# Designing a minibinder around an aromatic loop of biotin carboxyl carrier protein

A phenylalanine sits in a loop of the target, just beyond a pair of prolines, offering an oily surface to an approaching helix. That target is the biotin carboxyl carrier protein of acetyl-CoA carboxylase from an Elusimicrobiota bacterium, possibly a single domain of it. Every structure and binding effect described here was computed, and none was observed experimentally.

Target sequence: MISLEELKKYIDFLSTTDIEELEIVSPDGEKILLKRRELLNIPAPTQETLNVKKETIEAKIEQQTEEKKEFIITSPMVGKFLLSVSQDHPPFIFVGMKVKQGQKVAIIETMRMFRDVVSQKNGVVKKILVEDGQFVEYKQPLIVLELEEEEKEKV

Starting minibinder, 86 residues: SEEEEEEESEEEQRRLAEYAEEGGEDFQRAYEIMFAFFDGELSPEYLSEFSPEELRRAIEIMVKYWARYGRRILRLYRILTRYLQQ

The predicted pose of the binder on its target:
């Protein structure tokens, strides 16, 4: 396992150059491969791989009969639904992510005005009902949260 | 085109969900740190909310899953490692 000091050395080296790929081989023979844009060119999980995972998930969901509270986050205005500030910024949320009350989960853009969409509840993103860049209407459902049970108050 | 951008966003969403399932809560913590960095809100005060162990784990996750963000992730790596060595 590479120590943080060794990794810092290699990362600092990488940051001073335009190297697209760096392979680090530890004395134990383990390899760590750093690629800038190769991730965009990894054979994307094929539809077959995604379908297999979906089938497994569907079987587990079919066996879930527990009562779970859901909350639907709706759009505060008409406009373009955006999952990120820009295309080179990580998205605000993804399915399976825990969100907290008040956390920004999207923005709505209209006429160069941006409006934050915030979660009103603590929960886990169960589904995103609209696509990034899709136009949405006032109060249109955007995101389904599965609410978590209240954490126990401290003594 | 916008259709190509929408397909890339959908693929990114699916990959993030897959990586989060594999990485669990550690992945989500690393994601929060990465997001704060991209948002320009990474500060020593923010980082003090995390233990050194949590920060080291986040660095491992960033290297493993998000090298595709290139120089920004490398810059974040430098910030975190420098913070841990103070």
């Amino acid at each position: 396992m590479i120590s943080l000091e060794e990794l810092k050395k290699y990362i600092d080296f990488l940051s001073t150059t335009d190297i697209e790929e760096l392979e680090i081989v530890s004395p134990d023979g383990e390899k760590i491969l750093l690629k800038r844009r190769e991730l965009l060119n990894i054979p994307a999980p094929t539809q077959e791989t995604l379908n297999v995972k979906k089938e497994t998930i569907e079987a587990k969901i079919e066996q879930q009969t527990e009562e779970k509270k859901e909350f639907i986050i709706t759009s505060p205005m008409v406009g373009k639904f955006l999952l990120s500030v820009s295309q080179d910024h990580p998205p605000f949320i993804f399915v399976g992510m825990k969100v907290k009350q008040g956390q920004k989960v999207a923005i709505i853009e209209t006429m160069r005005m941006f409006r934050d969409v915030v979660s009103q509840k603590n929960g886990v993103v169960k589904k995103i009902l609209v696509e990034d860049g899709q136009f949405v209407e006032y109060k249109q459902p955007l995101i389904v949260l599965e609410l978590e049970e209240e954490e126990k108050e401290k003594v | 085109s916008e259709e190509e951008e929408e397909e890339e966003s959908e693929e990114e969403q699916r990959r993030l969900a897959e990586y989060a399932e594999e990485g669990g809560e550690d992945f989500q913590r690393a994601y929060e740190i990465m997001f704060a960095f991209f948002d320009g809100e990474l500060s020593p005060e923010y980082l003090s909310e995390f233990s050194p162990e949590e920060l080291r784990r986040a660095i491992e996750i960033m290297v493993k899953y998000w090298a595709r963000y290139g120089r920004r992730i490398l810059r974040l790596y430098r910030i975190l490692t420098r913070y841990l060595q103070q």

The binder met the target mainly through its first two helices. Its Gln13, Leu16, Ala20, Phe27 and Tyr31 gathered around that phenylalanine, target Phe94, while its Met34, Phe35 and Phe38 lay against target Pro90. This design was the first running best.

## Proline in place of Phe27, glutamate in place of Arg72

The calculation strongly disfavored this pair and found no reliable placement for the binder. Phe27, in helix 2, had rested on target Phe94, while Arg72, in helix 5, had formed a salt bridge and a backbone hydrogen bond with target Asp88. Proline can disrupt a helix and glutamate could repel aspartate, so either may have been responsible.

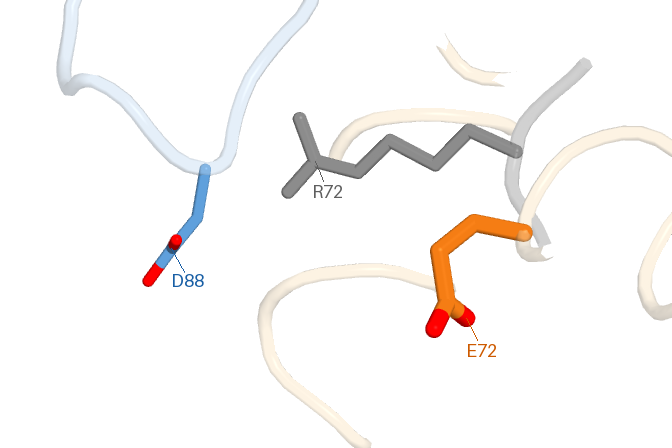
Glutamate in place of Arg72 near target Asp88, with the old side chain gray, the new one orange and the target blue. Each close-up shows one of several predicted models, with close polar atoms joined by dashes; the discussion ignores those that don't recur across predictions.

## Glutamine in place of both Glu6 and Glu12

With these helix 1 substitutions, the modelled interface improved greatly, and both were carried forward. Glu6 had sat near the similarly charged target Glu131, whereas Gln6 grazed target Glu131 and Asp132. Position 12 stayed against target Pro91. The binder also shifted, and its Asp39 gained a hydrogen bond to target His89. Relief of charge repulsion is a plausible explanation, although neither substitution was tested alone.

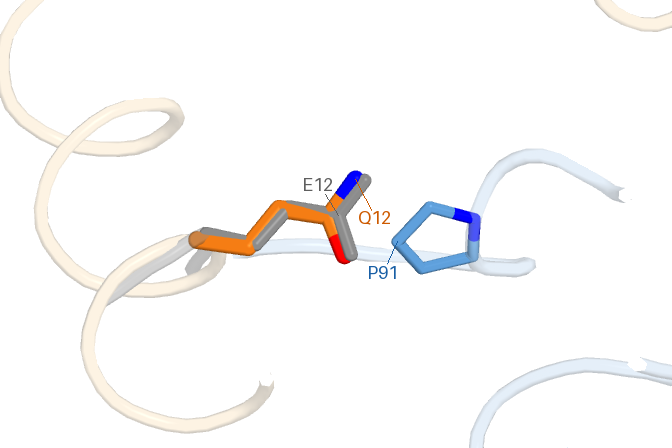
Glutamine in place of Glu12, beside target Pro91.

## Proline in place of Gln6

By the model, this design was less likely to bind than the running best. The light contact with target Glu131 and Asp132 disappeared, and proline, which lacks a backbone amide hydrogen, may also have unsettled helix 1.

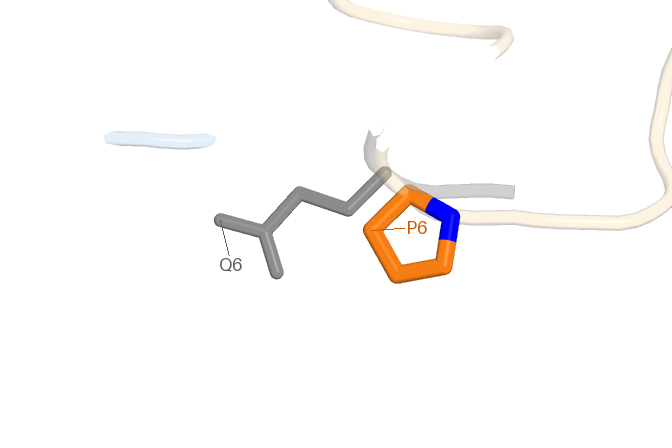
Proline in place of Gln6, with the old binder overlaid on the new pose and no target residue near enough to draw.

## Valine in place of Ala17, lysine in place of Arg68

Together these were predicted to be severely damaging, leaving the binder's position uncertain. Ala17, in helix 1, had only brushed target Phe94 and Val95, and Arg68, in helix 4, had skimmed target Gln87. Branched valine suits helices less well than alanine, but such faint contacts do not explain so large a loss.

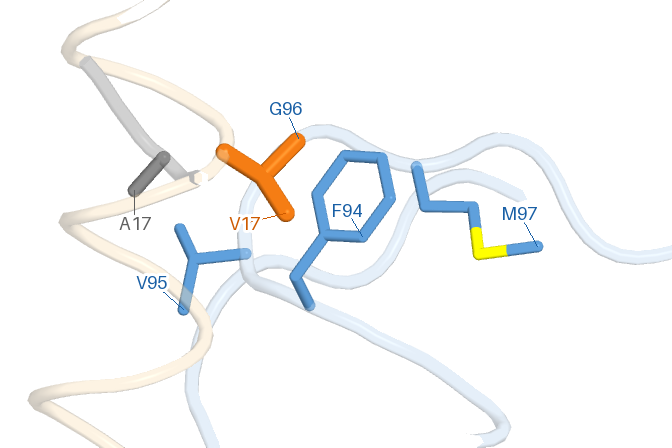
Valine in place of Ala17, overlaid on the earlier pose near target Phe94, Val95, Gly96 and Met97.

## Asparagine in place of Gln6, alanine in place of Arg68

The modelled interface deteriorated. Asn6 kept a light touch on target Glu131 and Asp132, but Ala68 no longer reached target Gln87, and binder Tyr69 lost its contact with target Pro90. Weaker support around position 68 may have mattered, though the shorter amide at position 6 cannot be excluded.

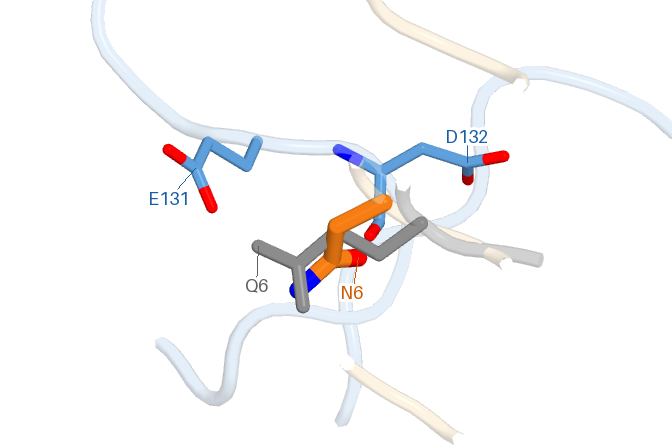
Asparagine in place of Gln6, near target Glu131 and Asp132.

## Histidine in place of Glu10, phenylalanine in place of Gln13

This design was far less likely to bind, by the model, and yielded no dependable complex. In helix 1, histidine removed a negative charge near target Glu131. However, Gln13 had touched target Leu83 and Phe94 and hydrogen-bonded to the backbone of target Ile93. Phenylalanine cannot make that bond, which may have outweighed any relief of repulsion.

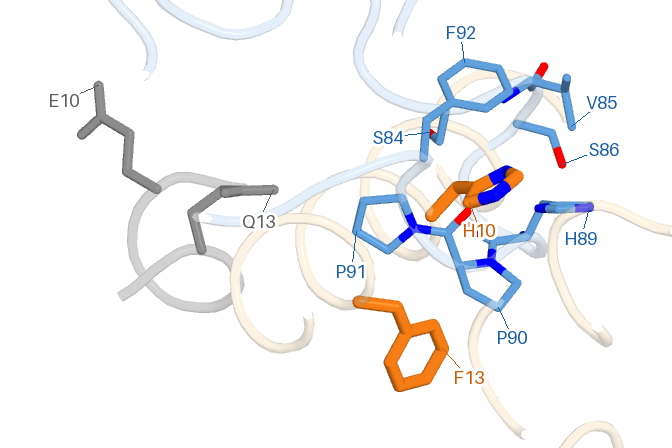
Phenylalanine in place of Gln13 and histidine in place of Glu10, overlaid on the earlier pose near target Ser84 to Ser86 and His89 to Phe92.

## Alanine in place of Gln6, asparagine in place of Phe35

The pair was heavily disfavored by the calculation, and no convincing arrangement emerged. Gln6 had made only glancing contact, but Phe35, in helix 2, had nestled against target His89, Pro90, Pro91 and Phe92. A small polar amide was probably a poor match for those rings.

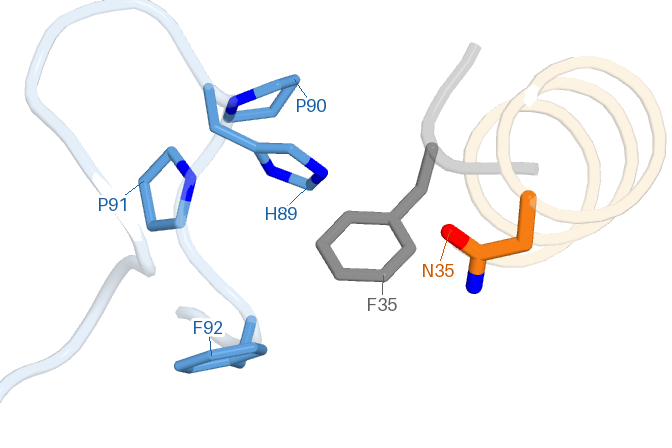
Asparagine in place of Phe35, overlaid on the earlier pose near target His89 to Phe92.

## Methionine in place of both Gln12 and Tyr31

These substitutions were predicted to be very damaging, and the binder could not be placed reliably. Gln12 had touched target Pro91. Tyr31, in helix 2, had hydrogen-bonded to that proline's backbone while lying against target Pro90, Phe94 and Met97. Methionine offers neither tyrosine's ring nor its hydroxyl, a likely but unproven cause.

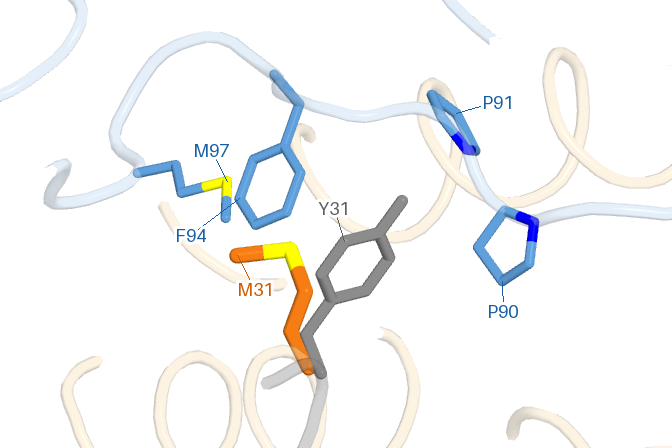
Methionine in place of Tyr31, overlaid on the earlier pose near target Pro90, Pro91, Phe94 and Met97.

## Methionine in place of Gln12, isoleucine in place of Phe35

Here the modelled interface deteriorated sharply. Met12 still met target Pro91, but Ile35 retained only Pro90 from the target stretch that phenylalanine had covered. Binder Glu5 lost its packing against target Gln87, and binder Asp39 its hydrogen bond to target His89. A new hydrogen bond from binder Gln28 to the backbone of target Gly96 apparently did not compensate.

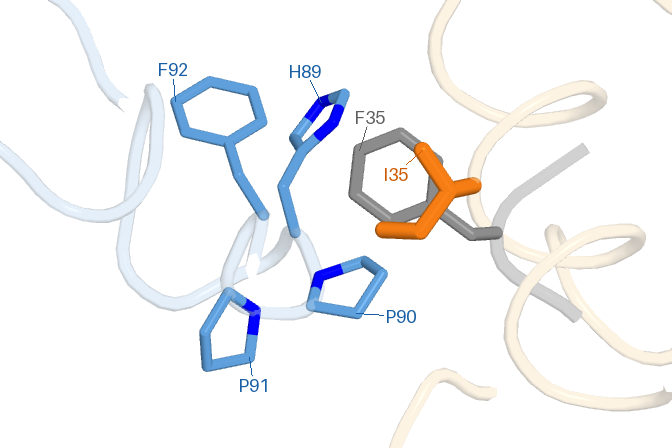
Isoleucine in place of Phe35, beside target His89 to Phe92.

## Glutamate in place of Gln6, leucine in place of Phe35

The model rated binding much less likely. Glu6 restored a negative charge and made no lasting contact. Leu35 reached target Pro90 and Phe92 but missed His89 and Pro91, while binder Gln28 again bonded to the backbone of target Gly96. All the replacements of Phe35 suggested a need for its broad ring, though each came with another substitution.

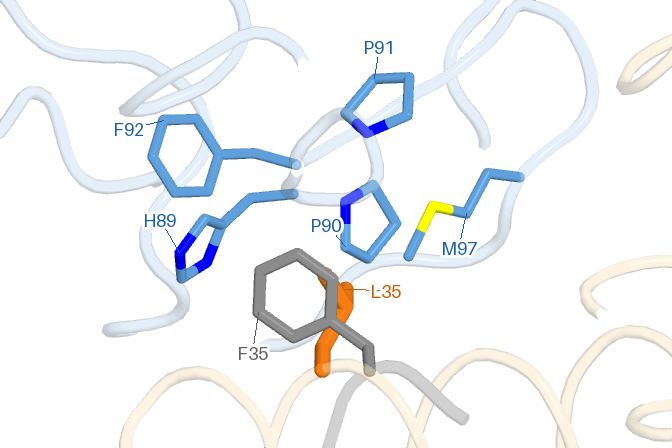
Leucine in place of Phe35, with target His89 to Phe92 and Met97.

## Proline in place of Gln6, glutamate in place of Gln12

The calculation disfavored this combination. Glu12 stayed on target Pro91, but Pro6 had no consistent partner, and binder Glu5 stopped resting against target Gln87. Proline alone had already been disfavored, so glutamate's contribution remained unclear.

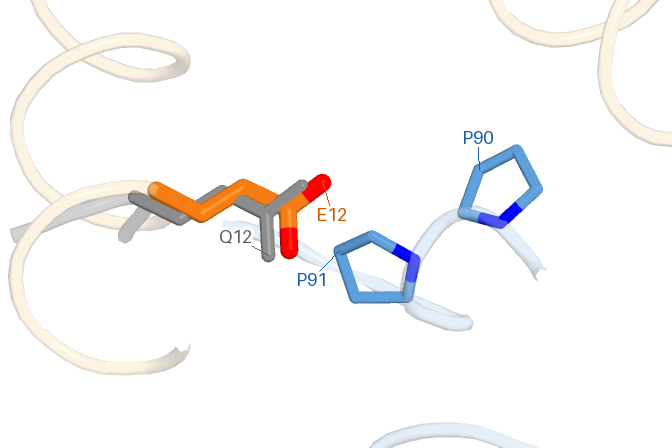
Glutamate in place of Gln12, near target Pro90 and Pro91.

## Methionine in place of Ala20

This single substitution in helix 1 was predicted to be advantageous and joined the running best. Alanine had touched target Phe94. Methionine kept that contact and extended to target Gly96 as the binder shifted. Its long, flexible side chain probably covered surface left accessible by glycine's lack of one.

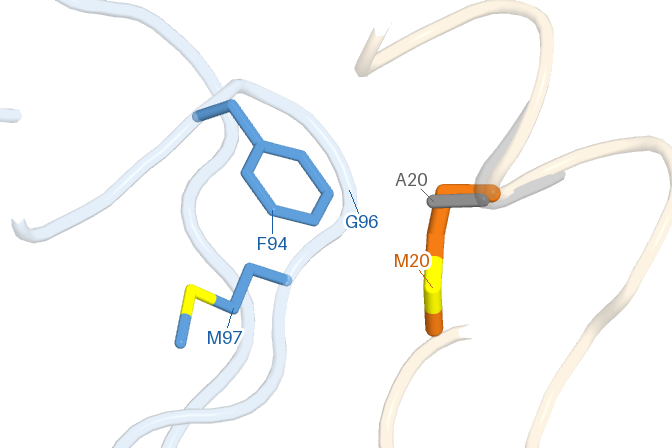
Methionine in place of Ala20 near target Phe94, Gly96 and Met97, with the old binder overlaid on the new pose.

## Leucine in place of both Glu4 and Met34

The modelled interface improved, making this design the running best. Position 4, in helix 1, had no stable target contact before or after, and position 34, in helix 2, remained against target Pro90. The binder moved, and leucine may have fitted the proline better, but the contacts reveal neither the cause nor which substitution helped.

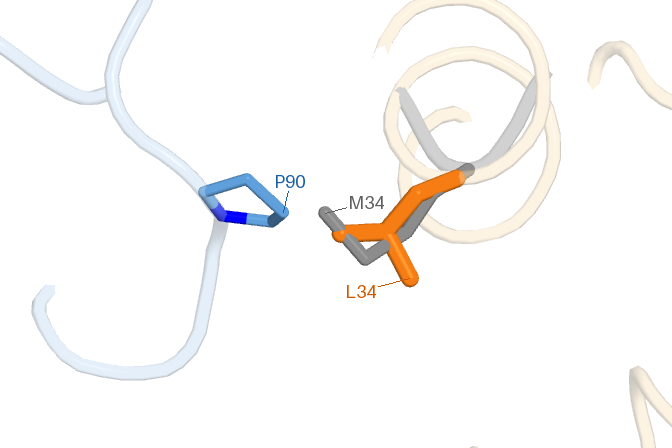
Leucine in place of Met34, beside target Pro90.

## Serine in place of Glu5, phenylalanine in place of Met20

Predicted damage from this pair was large. In helix 1, the shorter Ser5 lost glutamate's hydrogen bond and packing with target Gln87, which binder Leu4 now touched in a shifted pose. Phe20 still met target Phe94 and Gly96. The missing bond, the stiffer ring or both could have been to blame.

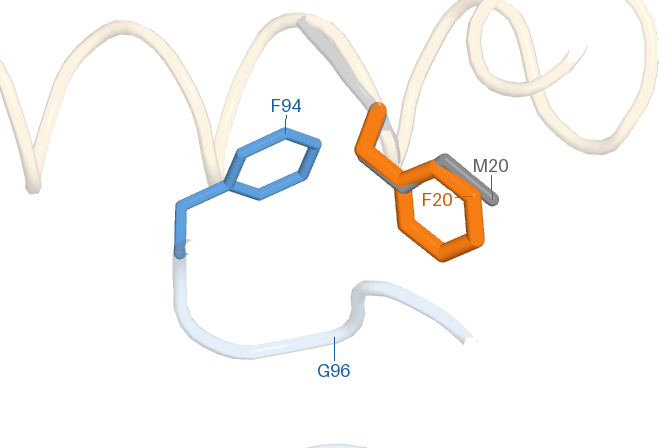
Phenylalanine in place of Met20 near target Phe94 and Gly96, with the old binder overlaid on the new pose.

## Arginine in place of Ala36

This substitution was disfavored by the calculation. Neither side chain at this helix 2 position engaged the target consistently, so the contacts leave the result unexplained.

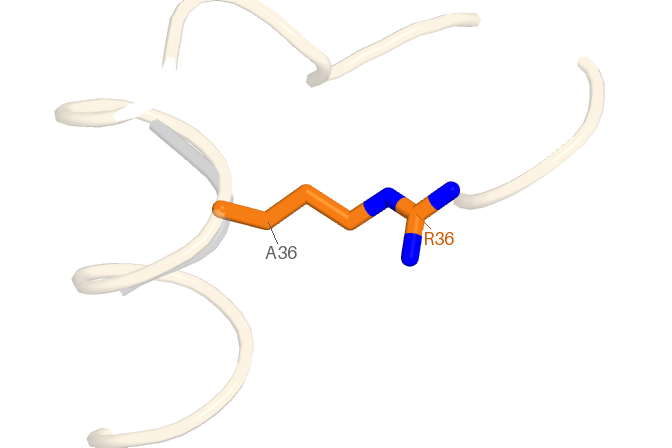
Arginine in place of Ala36, with the old binder overlaid on the new pose and no target residue near enough to draw.

## What this target wants from a binder

The best design overall carried Leu4, Gln6, Gln12, Met20 and Leu34. By the model, it was far more likely to bind than the starting design, and its interface was predicted with confidence.

Final sequence: SEELEQEESEEQQRRLAEYMEEGGEDFQRAYEILFAFFDGELSPEYLSEFSPEELRRAIEIMVKYWARYGRRILRLYRILTRYLQQ

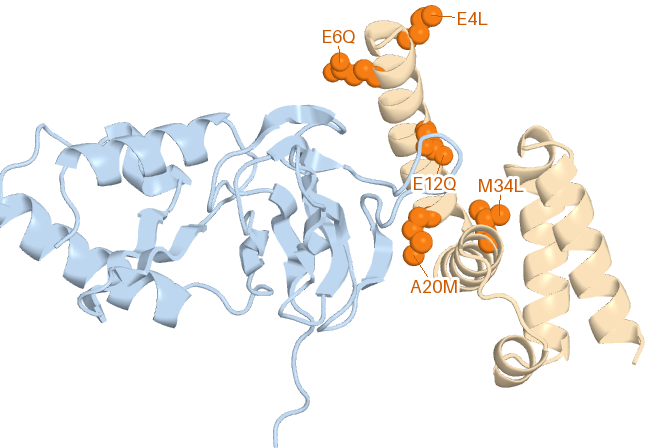
The final complex, with the target pale blue, the binder pale orange and side chains that differ from the start as orange spheres.

The predictions favored broad hydrophobic coverage of the target loop from His89 to Phe94. On the binder, that meant aromatic rings at positions 31 and 35, supported by Leu16, Phe27, Leu34 and Phe38. Flexible Met20, reaching target Gly96, was the only gain traced to a single substitution.

Polar side chains completed the modelled interface. Binder Gln13, Gln28 and Tyr31 hydrogen-bonded to the target backbone. Binder Glu5, Gln6, Ser9 and Asp39 bonded to target Gln87, Glu131, Asp132 and His89, respectively, and binder Glu25 formed a salt bridge with target Lys98.

With the caution that most substitutions came in pairs, the predictions favored keeping those polar partners, including a neutral glutamine at binder position 6 beside the target's acidic patch. They argued against proline in the contacting helices, smaller nonaromatic side chains at positions 31 and 35, and trading a hydrogen bond to the target backbone for hydrophobic bulk.